The site on this MobV family relaxase from Bacteroidales poses a mixed chemical problem. It combines a strand offering backbone hydrogen bonds with helices and loops in which aromatic and aliphatic side chains lie among charged ones. A binder has to cover the nonpolar surface without leaving polar groups buried and unpaired. All structures and binding effects described here were computed, and none was measured.

Target sequence: MGFVVLHMEKAHGSDSGTTAHIERFIIPKNADPTRTHLNRKLIEYPEGVKDRSAAIQRRLEEAGLTRKIGSNQVRAIRINVSATPEDMERIEREGRLDEWCADNLKYFADTFGKENIVAAHLHLDEKTPHMHVTLVPWKIQCKLPPKTKRFCPLKTFNNAPLKSLDRWGYYYFM

Starting design, a 67-residue minibinder: MLSEENLEILDIVVAAHMYFLSKGFSATAAISADDARVIAKKGKKIEDLDKEELEKLFKVLKKRAEN

Modelled complex:
């Protein structure tokens, strides 16, 4: 029986420092530089979009968000998904990494809207394979059919009090 | 294609993270299918948990990610 290992974190501003690490413009000490060529970019950016930070901005512009964005405004959510080291080793050994990535990306696209998943990178140059997914949380809403036994994670968010609607202007639920 | 079990696991862990992000908190969490079944069997949806119950759940999930 396997585990899902998940981290989600708010990203502010351009998030360019995280982009540099995710796209290996800067190689961190915990990465093996002899393996960095194994890393995979899983979402192609639109024409004229050069990196993850530009992809975030392009999605915001497409959504009609042209306001000047302050340093304290959330622009994206960083997602890092993996499993246990044993499970990830088995998935890699069985040649199922691409399937694992596609399946998890489909989950995030179905949950948050495909247009809001603007970047994804598989890292194979660290201790355990993991996938970075970048979510722009614009007009996200629960799309699960009524009476499904599957739990809708967005209902938990919809019921939570927000500290500042201005910081979460992307989370208007209908 | 993810199994129904894996979808349930992802739904629970994502819901917990979205709630704690709304409170300004983040962490790495690990959850198994057995954890998801225990939560579902209690009949209490994660959206109905109060703040203290959610904090306890998140601490348990965080400890499992560390081991």
């Amino acid at each position: 029986m396997g585990f899902v290992v998940l981290h989600m974190e708010k990203a502010h501003g351009s998030d360019s420092g995280t982009t540099a690490h995710i796209e290996r413009f800067i190689i961190p000490k915990n990465a093996d530089p002899t393996r960095t060529h194994l890393n995979r970019k899983l979402i192609e950016y639109p024409e004229g979009v050069k990196d993850r930070s530009a992809a975030i901005q392009r999605r915001l512009e497409e959504a009609g968000l042209t306001r000047k964005i302050g340093s304290n405004q959330v622009r994206a959510i960083r997602i890092n998904v993996s499993a246990t080291p044993e499970d990830m080793e088995r998935i890699e050994r069985e040649g199922r990494l691409d399937e694992w990535c596609a399946d998890n990306l489909k989950y995030f696209a179905d949950t948050f809207g495909k247009e809001n998943i603007v970047a994804a990178h598989l890292h194979l140059d660290e201790k355990t394979p993991h996938m970075h997914v970048t979510l722009v949380p614009w007009k996200i809403q629960c799309k699960l059919p009524p009476k499904t036994k599957r739990f809708c994670p967005l209902k938990t968010f919809n019921n939570a009090p927000l500290k500042s609607l201005d910081r979460w202007g992307y989370y208007y639920f209908m | 294609m993810l199994s129904e079990e894996n979808l349930e696991i992802l739904d629970i862990v994502v819901a917990a993270h979205m709630y704690f992000l709304s409170k300004g908190f983040s962490a790495t969490a690990a959850i198994s299918a057995d954890d998801a079944r225990v939560i579902a069997k209690k009949g209490k949806k994660i959206e109905d948990l109060d703040k203290e119950e959610l904090e306890k759940l998140f601490k348990v999930l965080k400890k499992r990610a560390e081991n």

Each round edited the binder and was compared with the reference, the best design up to that point.

## Round 1: position 32

Ser32Thr changed a loop residue that lay against the target's Phe3. The edit was predicted to be tolerated, ranking about level, and the reference stayed. Thr32 only grazed target Val4 and Val5, and contacts elsewhere were both gained and lost, suggesting little net effect from the added methyl group.

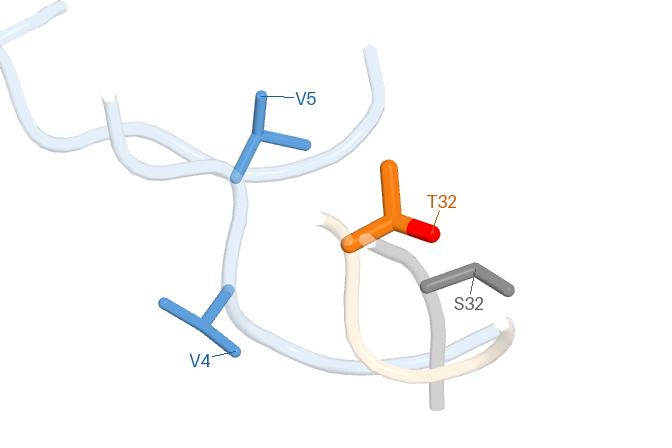
Ser32Thr near target Val4 and Val5, with the old binder laid onto the new pose (old side chain gray, new orange, target residues blue). Throughout, dashed lines are the polar contacts of just the one model drawn; a bond that most other predictions lack is treated as absent in the text.

## Round 2: positions 2, 11, 27 and 47

Leu2Ala/Asp11Glu/Ala27Trp/Glu47Ser altered residues that touched, respectively, the target's Asp103; Tyr107, Arg150, Phe151 and Pro153; His7; and Lys155 and Thr156. The variant ranked worse and was dropped. It had no reliable pose. Lengthening Asp11 may have disturbed its salt bridge to target Arg150, but no edit could be singled out.

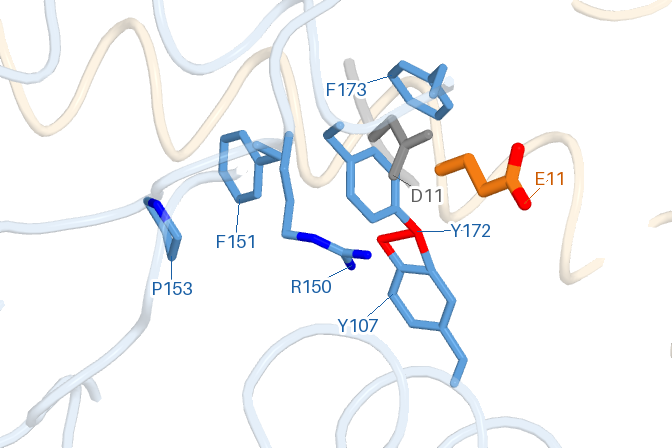
Asp11Glu with target Tyr107, Arg150, Phe151 and Pro153.

## Round 3: positions 2, 6, 14 and 60

In Leu2Tyr/Asn6Glu/Val14Thr/Val60Ile, Leu2 had rested on target Asp103 and Val14 on target Tyr107, Phe112 and Pro153, while Asn6 and Val60 had no lasting contact. The set was predicted to be advantageous and became the reference.

In a shifted pose, Tyr2 lay against target Phe3, Asp103 and Asn104, hydrogen-bonding to the last. Thr14 hydrogen-bonded to target Tyr107 while still touching Phe112 and Pro153. Glu6 reached target Phe3, and Ile60 stayed off the interface. Both new hydroxyls plausibly added polar pairing while preserving packing, although no edit was tested alone.

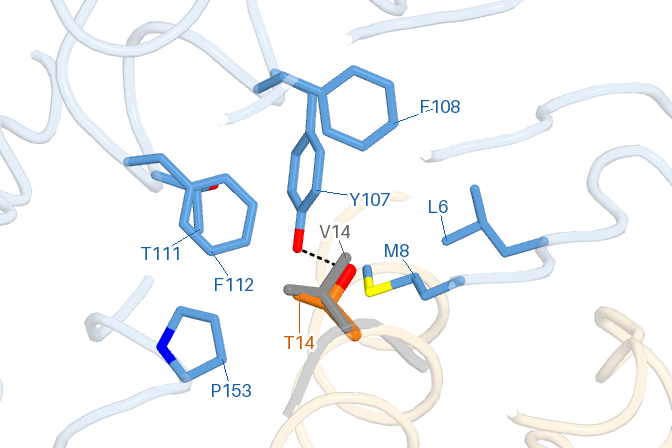
Val14Thr with target Tyr107, Phe112 and Pro153.

## Round 4: positions 10, 15, 19 and 25

Leu10Phe/Ala15Asn/Tyr19Phe/Phe25Leu came next. Leu10 had contacted target Phe3, Val4 and Tyr107, Ala15 target Pro153, and Tyr19 target Phe157; the backbone of Phe25 had hydrogen-bonded to target Lys10. This variant ranked worse and was set aside.

Phe10 traded target Phe3 for Phe108, and Asn15 added target Phe151, but Phe19 and Leu25 made no persistent contact. Backbone pairing of binder Ser26 and Ile31 with target Lys10 and Leu6 also disappeared, losses that may have outweighed the new packing.

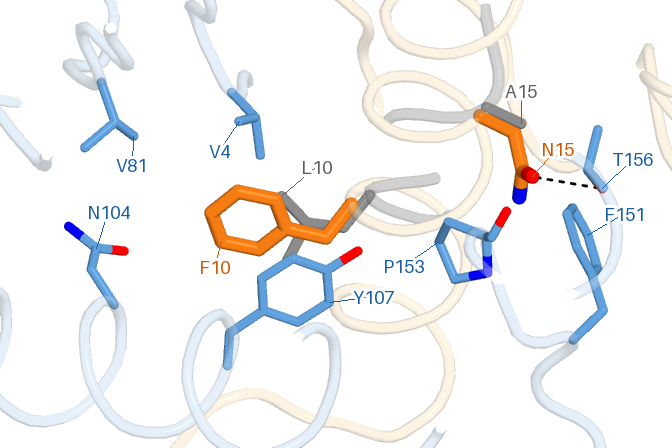
Leu10Phe/Ala15Asn with target Val4, Tyr107, Phe151 and Pro153.

## Round 5: positions 7, 11, 15 and 19

Leu7Val/Asp11Pro/Ala15Met/Tyr19Thr ran along the first helix, where Leu7 and Asp11 engaged target Tyr107 and Arg150, Ala15 met target Pro153, and Tyr19 met target Phe157. The combination was predicted to be severely damaging and was discarded. No dependable pose emerged. Proline cannot form a salt bridge and disrupts helices, making it a likely but unproven contributor.

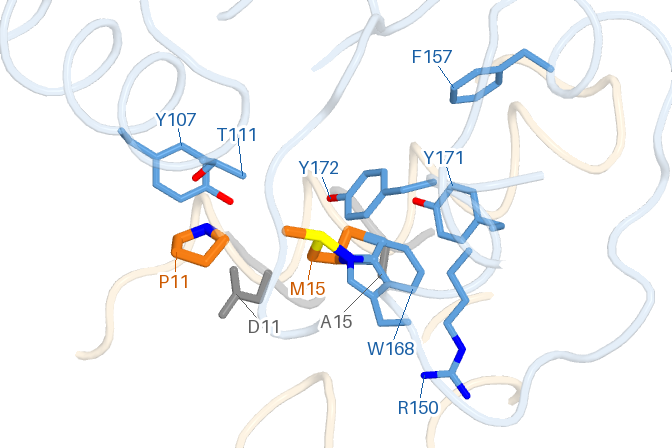
Asp11Pro/Ala15Met with target Tyr107, Arg150 and Phe157.

## Round 6: positions 25 and 31

Phe25Trp/Ile31Arg replaced loop residues whose backbones hydrogen-bonded to target Lys10 and Leu6, respectively. The pair ranked far worse, leaving the reference unchanged. The model could not place the binder with confidence. The larger ring or the new charge may have unsettled the loop that followed the target's strand.

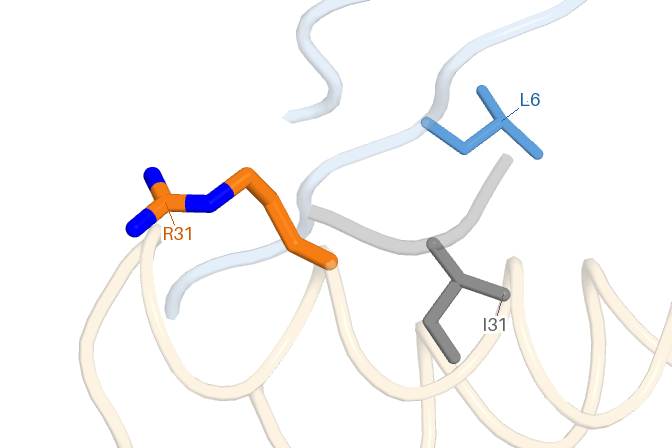
Ile31Arg with target Leu6, the variant laid onto the earlier design's pose.

## Round 7: positions 2 and 30

Before Tyr2His/Ala30Val, Tyr2 touched target Phe3, Asp103 and Asn104, and Ala30 brushed target Val5, Leu6 and His7. Heavy damage was predicted, and neither edit was kept.

The pose moved. His2 held only target Asp103, hydrogen-bonding to its backbone, while Val30 met target Phe3 and Val5. Binder Glu6, Ile9 and Leu10 all left target Phe3. The breakup of this cluster could explain the decline, though either edit might have caused it.

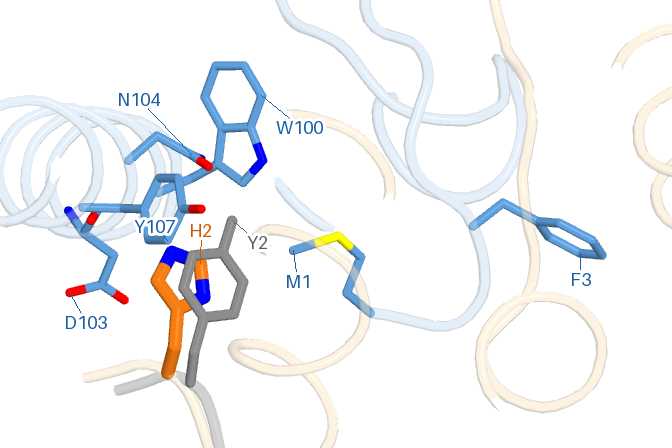
Tyr2His with target Phe3, Asp103 and Asn104.

## Round 8: positions 32 and 46

Ser32Thr/Ile46Val changed two loop residues: Ser32 skimmed target Val4 and Val5, and Ile46 lay on target Phe151. The variant ranked better and became the reference.

Thr32 settled against target Val5, and Val46 touched both target Phe151 and Pro153. The shorter valine may have fitted this nonpolar patch more closely. Ser32Thr alone had been neutral, but in a different background, so the credit remained shared.

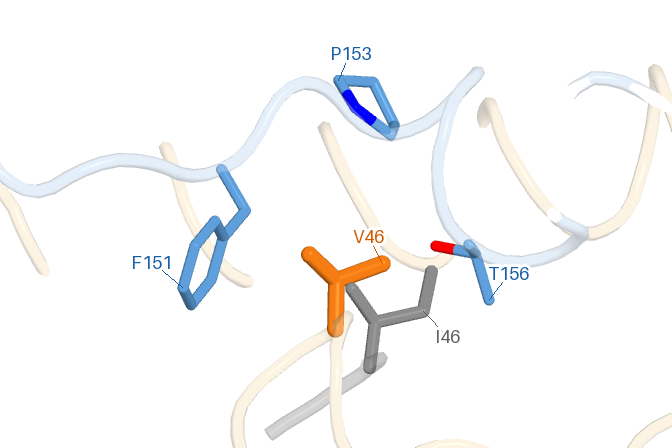
Ile46Val with target Phe151, Pro153 and Thr156.

## Round 9: position 25

Phe25Tyr added a hydroxyl to the residue whose backbone hydrogen-bonded to target Lys10. It was predicted to be advantageous and was carried forward. Tyr25 had no stable target contact, and binder Ser22, Ser26 and Ala27 lost interactions with target Leu162, Lys10 and Glu9, respectively. The contacts did not explain the gain.

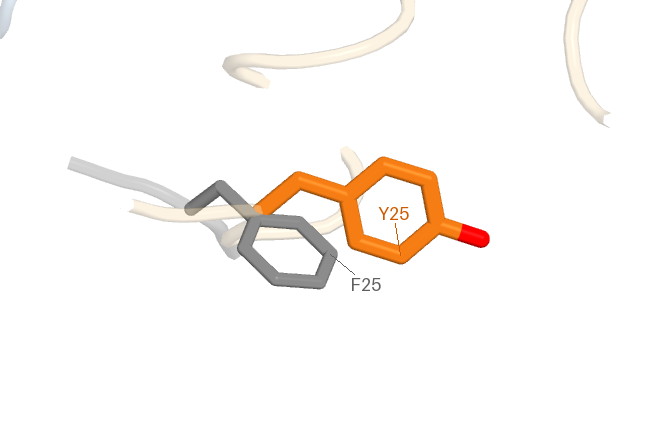
Phe25Tyr, with no target residue close enough to be drawn.

## Round 10: position 33

Ala33Thr enlarged a second-helix residue that touched target Phe3 and paired backbones with target Val4. It ranked worse and was not retained. Thr33 kept that pairing and hydrogen-bonded to the backbone of target Phe3, but binder Ile9 lost its contact with that residue. A branched side chain may have crowded this corner.

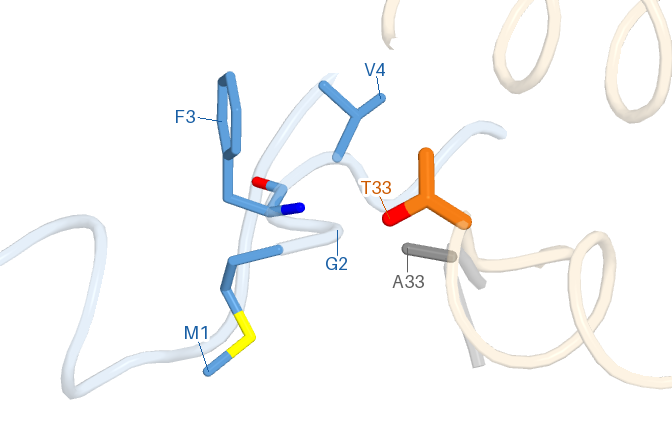
Ala33Thr with target Met1, Gly2, Phe3 and Val4.

## Round 11: position 19

Tyr19Glu put an acid in place of a ring that rested on target Phe157. The edit was predicted to be strongly damaging and was rejected. Glu19 only just reached target Thr156, while binder Leu54 lost target Phe157 and binder Val46 lost target Pro153. A carboxylate was probably a poor substitute on this nonpolar surface. Phe19 had also lost the contact, amid other edits, so aromaticity alone might not suffice.

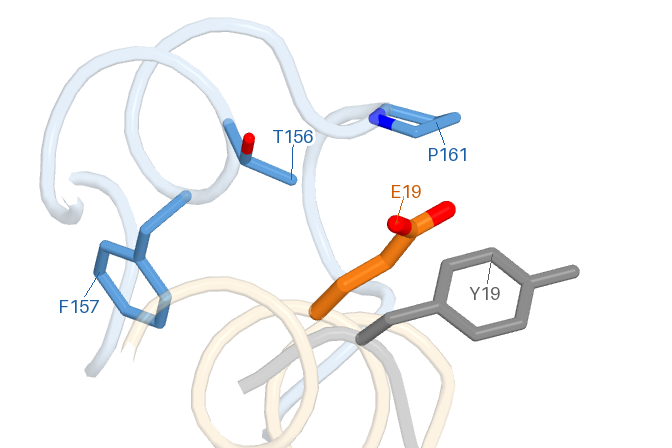
Tyr19Glu with target Thr156, Phe157 and Pro161.

## Round 12: positions 1, 29, 30 and 37

In Met1Gln/Ala29Lys/Ala30Gly/Arg37Ile, the backbone of Met1 had bonded to target Asp103, Ala29 had grazed and Ala30 packed against target His7, and Arg37 had hydrogen-bonded to the backbone of target Met1. The variant ranked far worse and was dropped.

Gln1 kept its bond, Lys29 made only glancing contact, and Ile37 disengaged. Gly30 paired with the backbone of target Leu6, while binder Ile31 and Ala33 lost their pairings with target Leu6 and Val4. This rearrangement along the strand may have been costly.

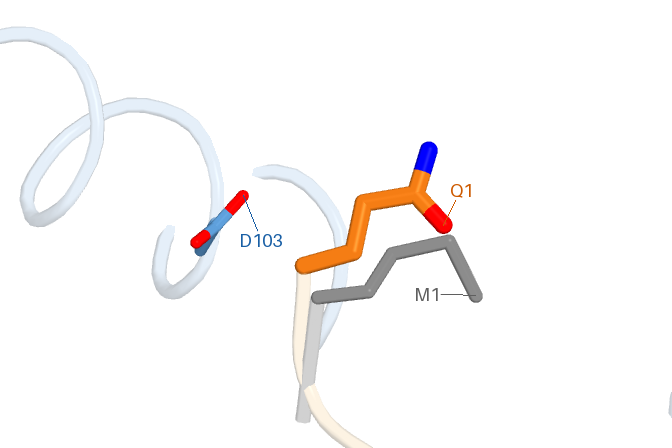
Met1Gln with target Asp103.

## Round 13: positions 4, 22, 30 and 50

Glu4Gln/Ser22Trp/Ala30Leu/Asp50Phe followed. Glu4 had brushed target Lys149, Ser22 had contacted target Pro161 and Ser164, Ala30 had touched target His7, and Asp50 had no regular partner. A large loss was predicted, so the reference stood.

Gln4 reached target Arg150, Trp22 target Phe157 and Leu162, Leu30 target Val5 and His7, and Phe50 target Thr156. However, binder Val46 and Leu54 lost target Pro153 and Phe157, suggesting that the added bulk displaced existing packing.

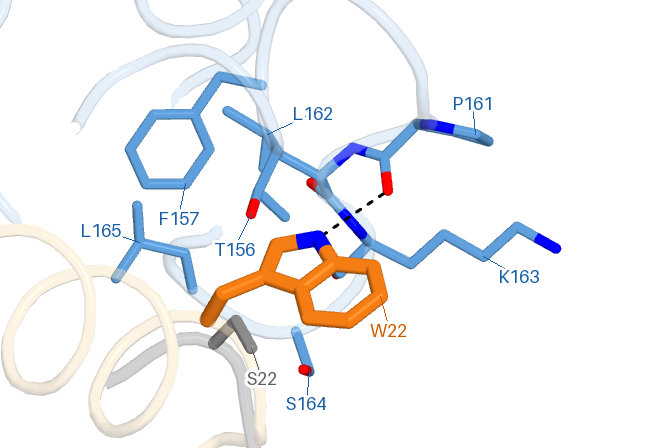
Ser22Trp with target Phe157, Pro161, Leu162 and Ser164.

## Round 14: position 31

Ile31Ala trimmed the residue whose backbone paired with target Leu6. It ranked far worse and was discarded. The pose shifted, the pairing vanished, and Ala31 scarcely touched target Val4; binder Val46 and Leu54 again lost target Pro153 and Phe157. Isoleucine's branched, nonpolar side chain probably held the loop in shape, a role that arginine would also fill poorly.

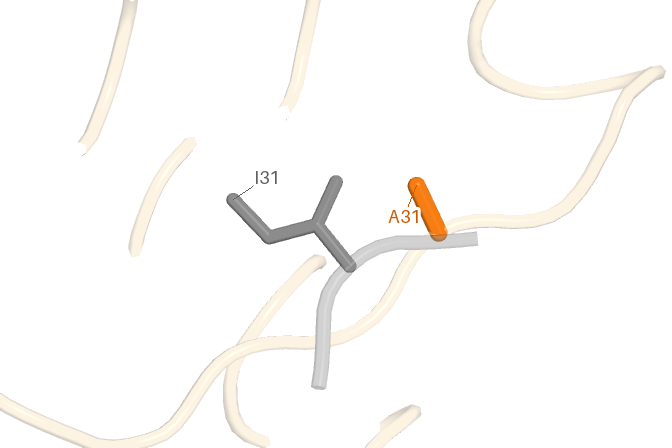
Ile31Ala, the old binder laid onto the new pose, with no target residue close enough to be drawn.

## Round 15: position 17

His17Ile replaced a first-helix residue that touched target Leu6, His7 and Met8 and hydrogen-bonded to the backbone of Leu6. The edit was predicted to be severely damaging and was not kept. Ile17 still met target Leu6 and Met8 but lost His7 and the hydrogen bond. The strand's backbone apparently needed a polar partner here, which isoleucine could not supply.

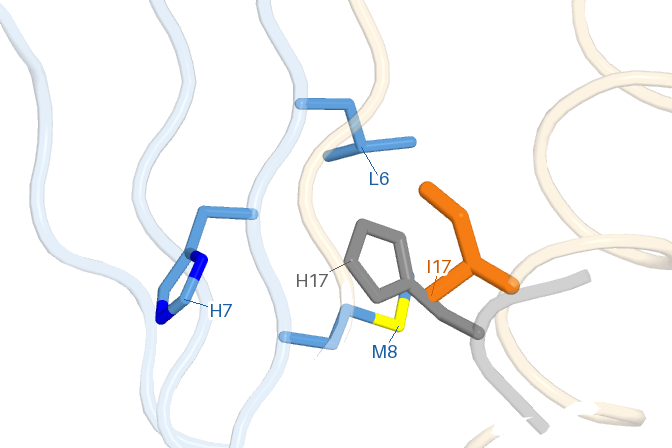
His17Ile with target Leu6, His7 and Met8.

## Final design and site preferences

The best design came from round 9 and carried Leu2Tyr/Asn6Glu/Val14Thr/Phe25Tyr/Ser32Thr/Ile46Val/Val60Ile. It ranked far better than the start, with a confidently predicted interface.

Final sequence: MYSEEELEILDIVTAAHMYFLSKGYSATAAITADDARVIAKKGKKVEDLDKEELEKLFKILKKRAEN

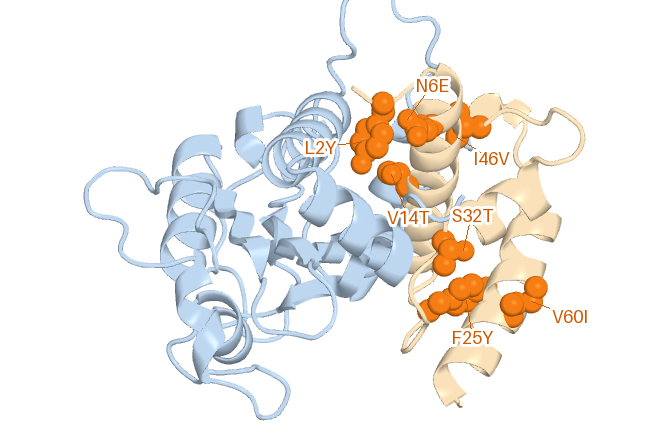
The final complex, with the target pale blue, the binder pale orange and side chains differing from the start as orange spheres.

The predictions favored a binder that satisfied the target's backbone at Val4 and Leu6, using a small Ala33, a branched, nonpolar Ile31 and a hydrogen-bonding His17. They also favored Tyr19 against target Phe157 and, for unclear reasons, tyrosine over phenylalanine at binder position 25.

Evidence from combined edits was less direct. It supported hydroxyl-bearing Tyr2 and Thr14 beside target Asn104 and Tyr107, acidic Asp11 opposite target Arg150, and compact Val46 on target Phe151 and Pro153, along with packing of binder Ile9 and Leu10 around target Phe3.

The predictions argued against an acid at binder position 19, a purely nonpolar residue at 17, shrinking 31 or enlarging 33. More tentatively, they disfavored proline in the first helix and bulky additions that won new contacts at the expense of established ones.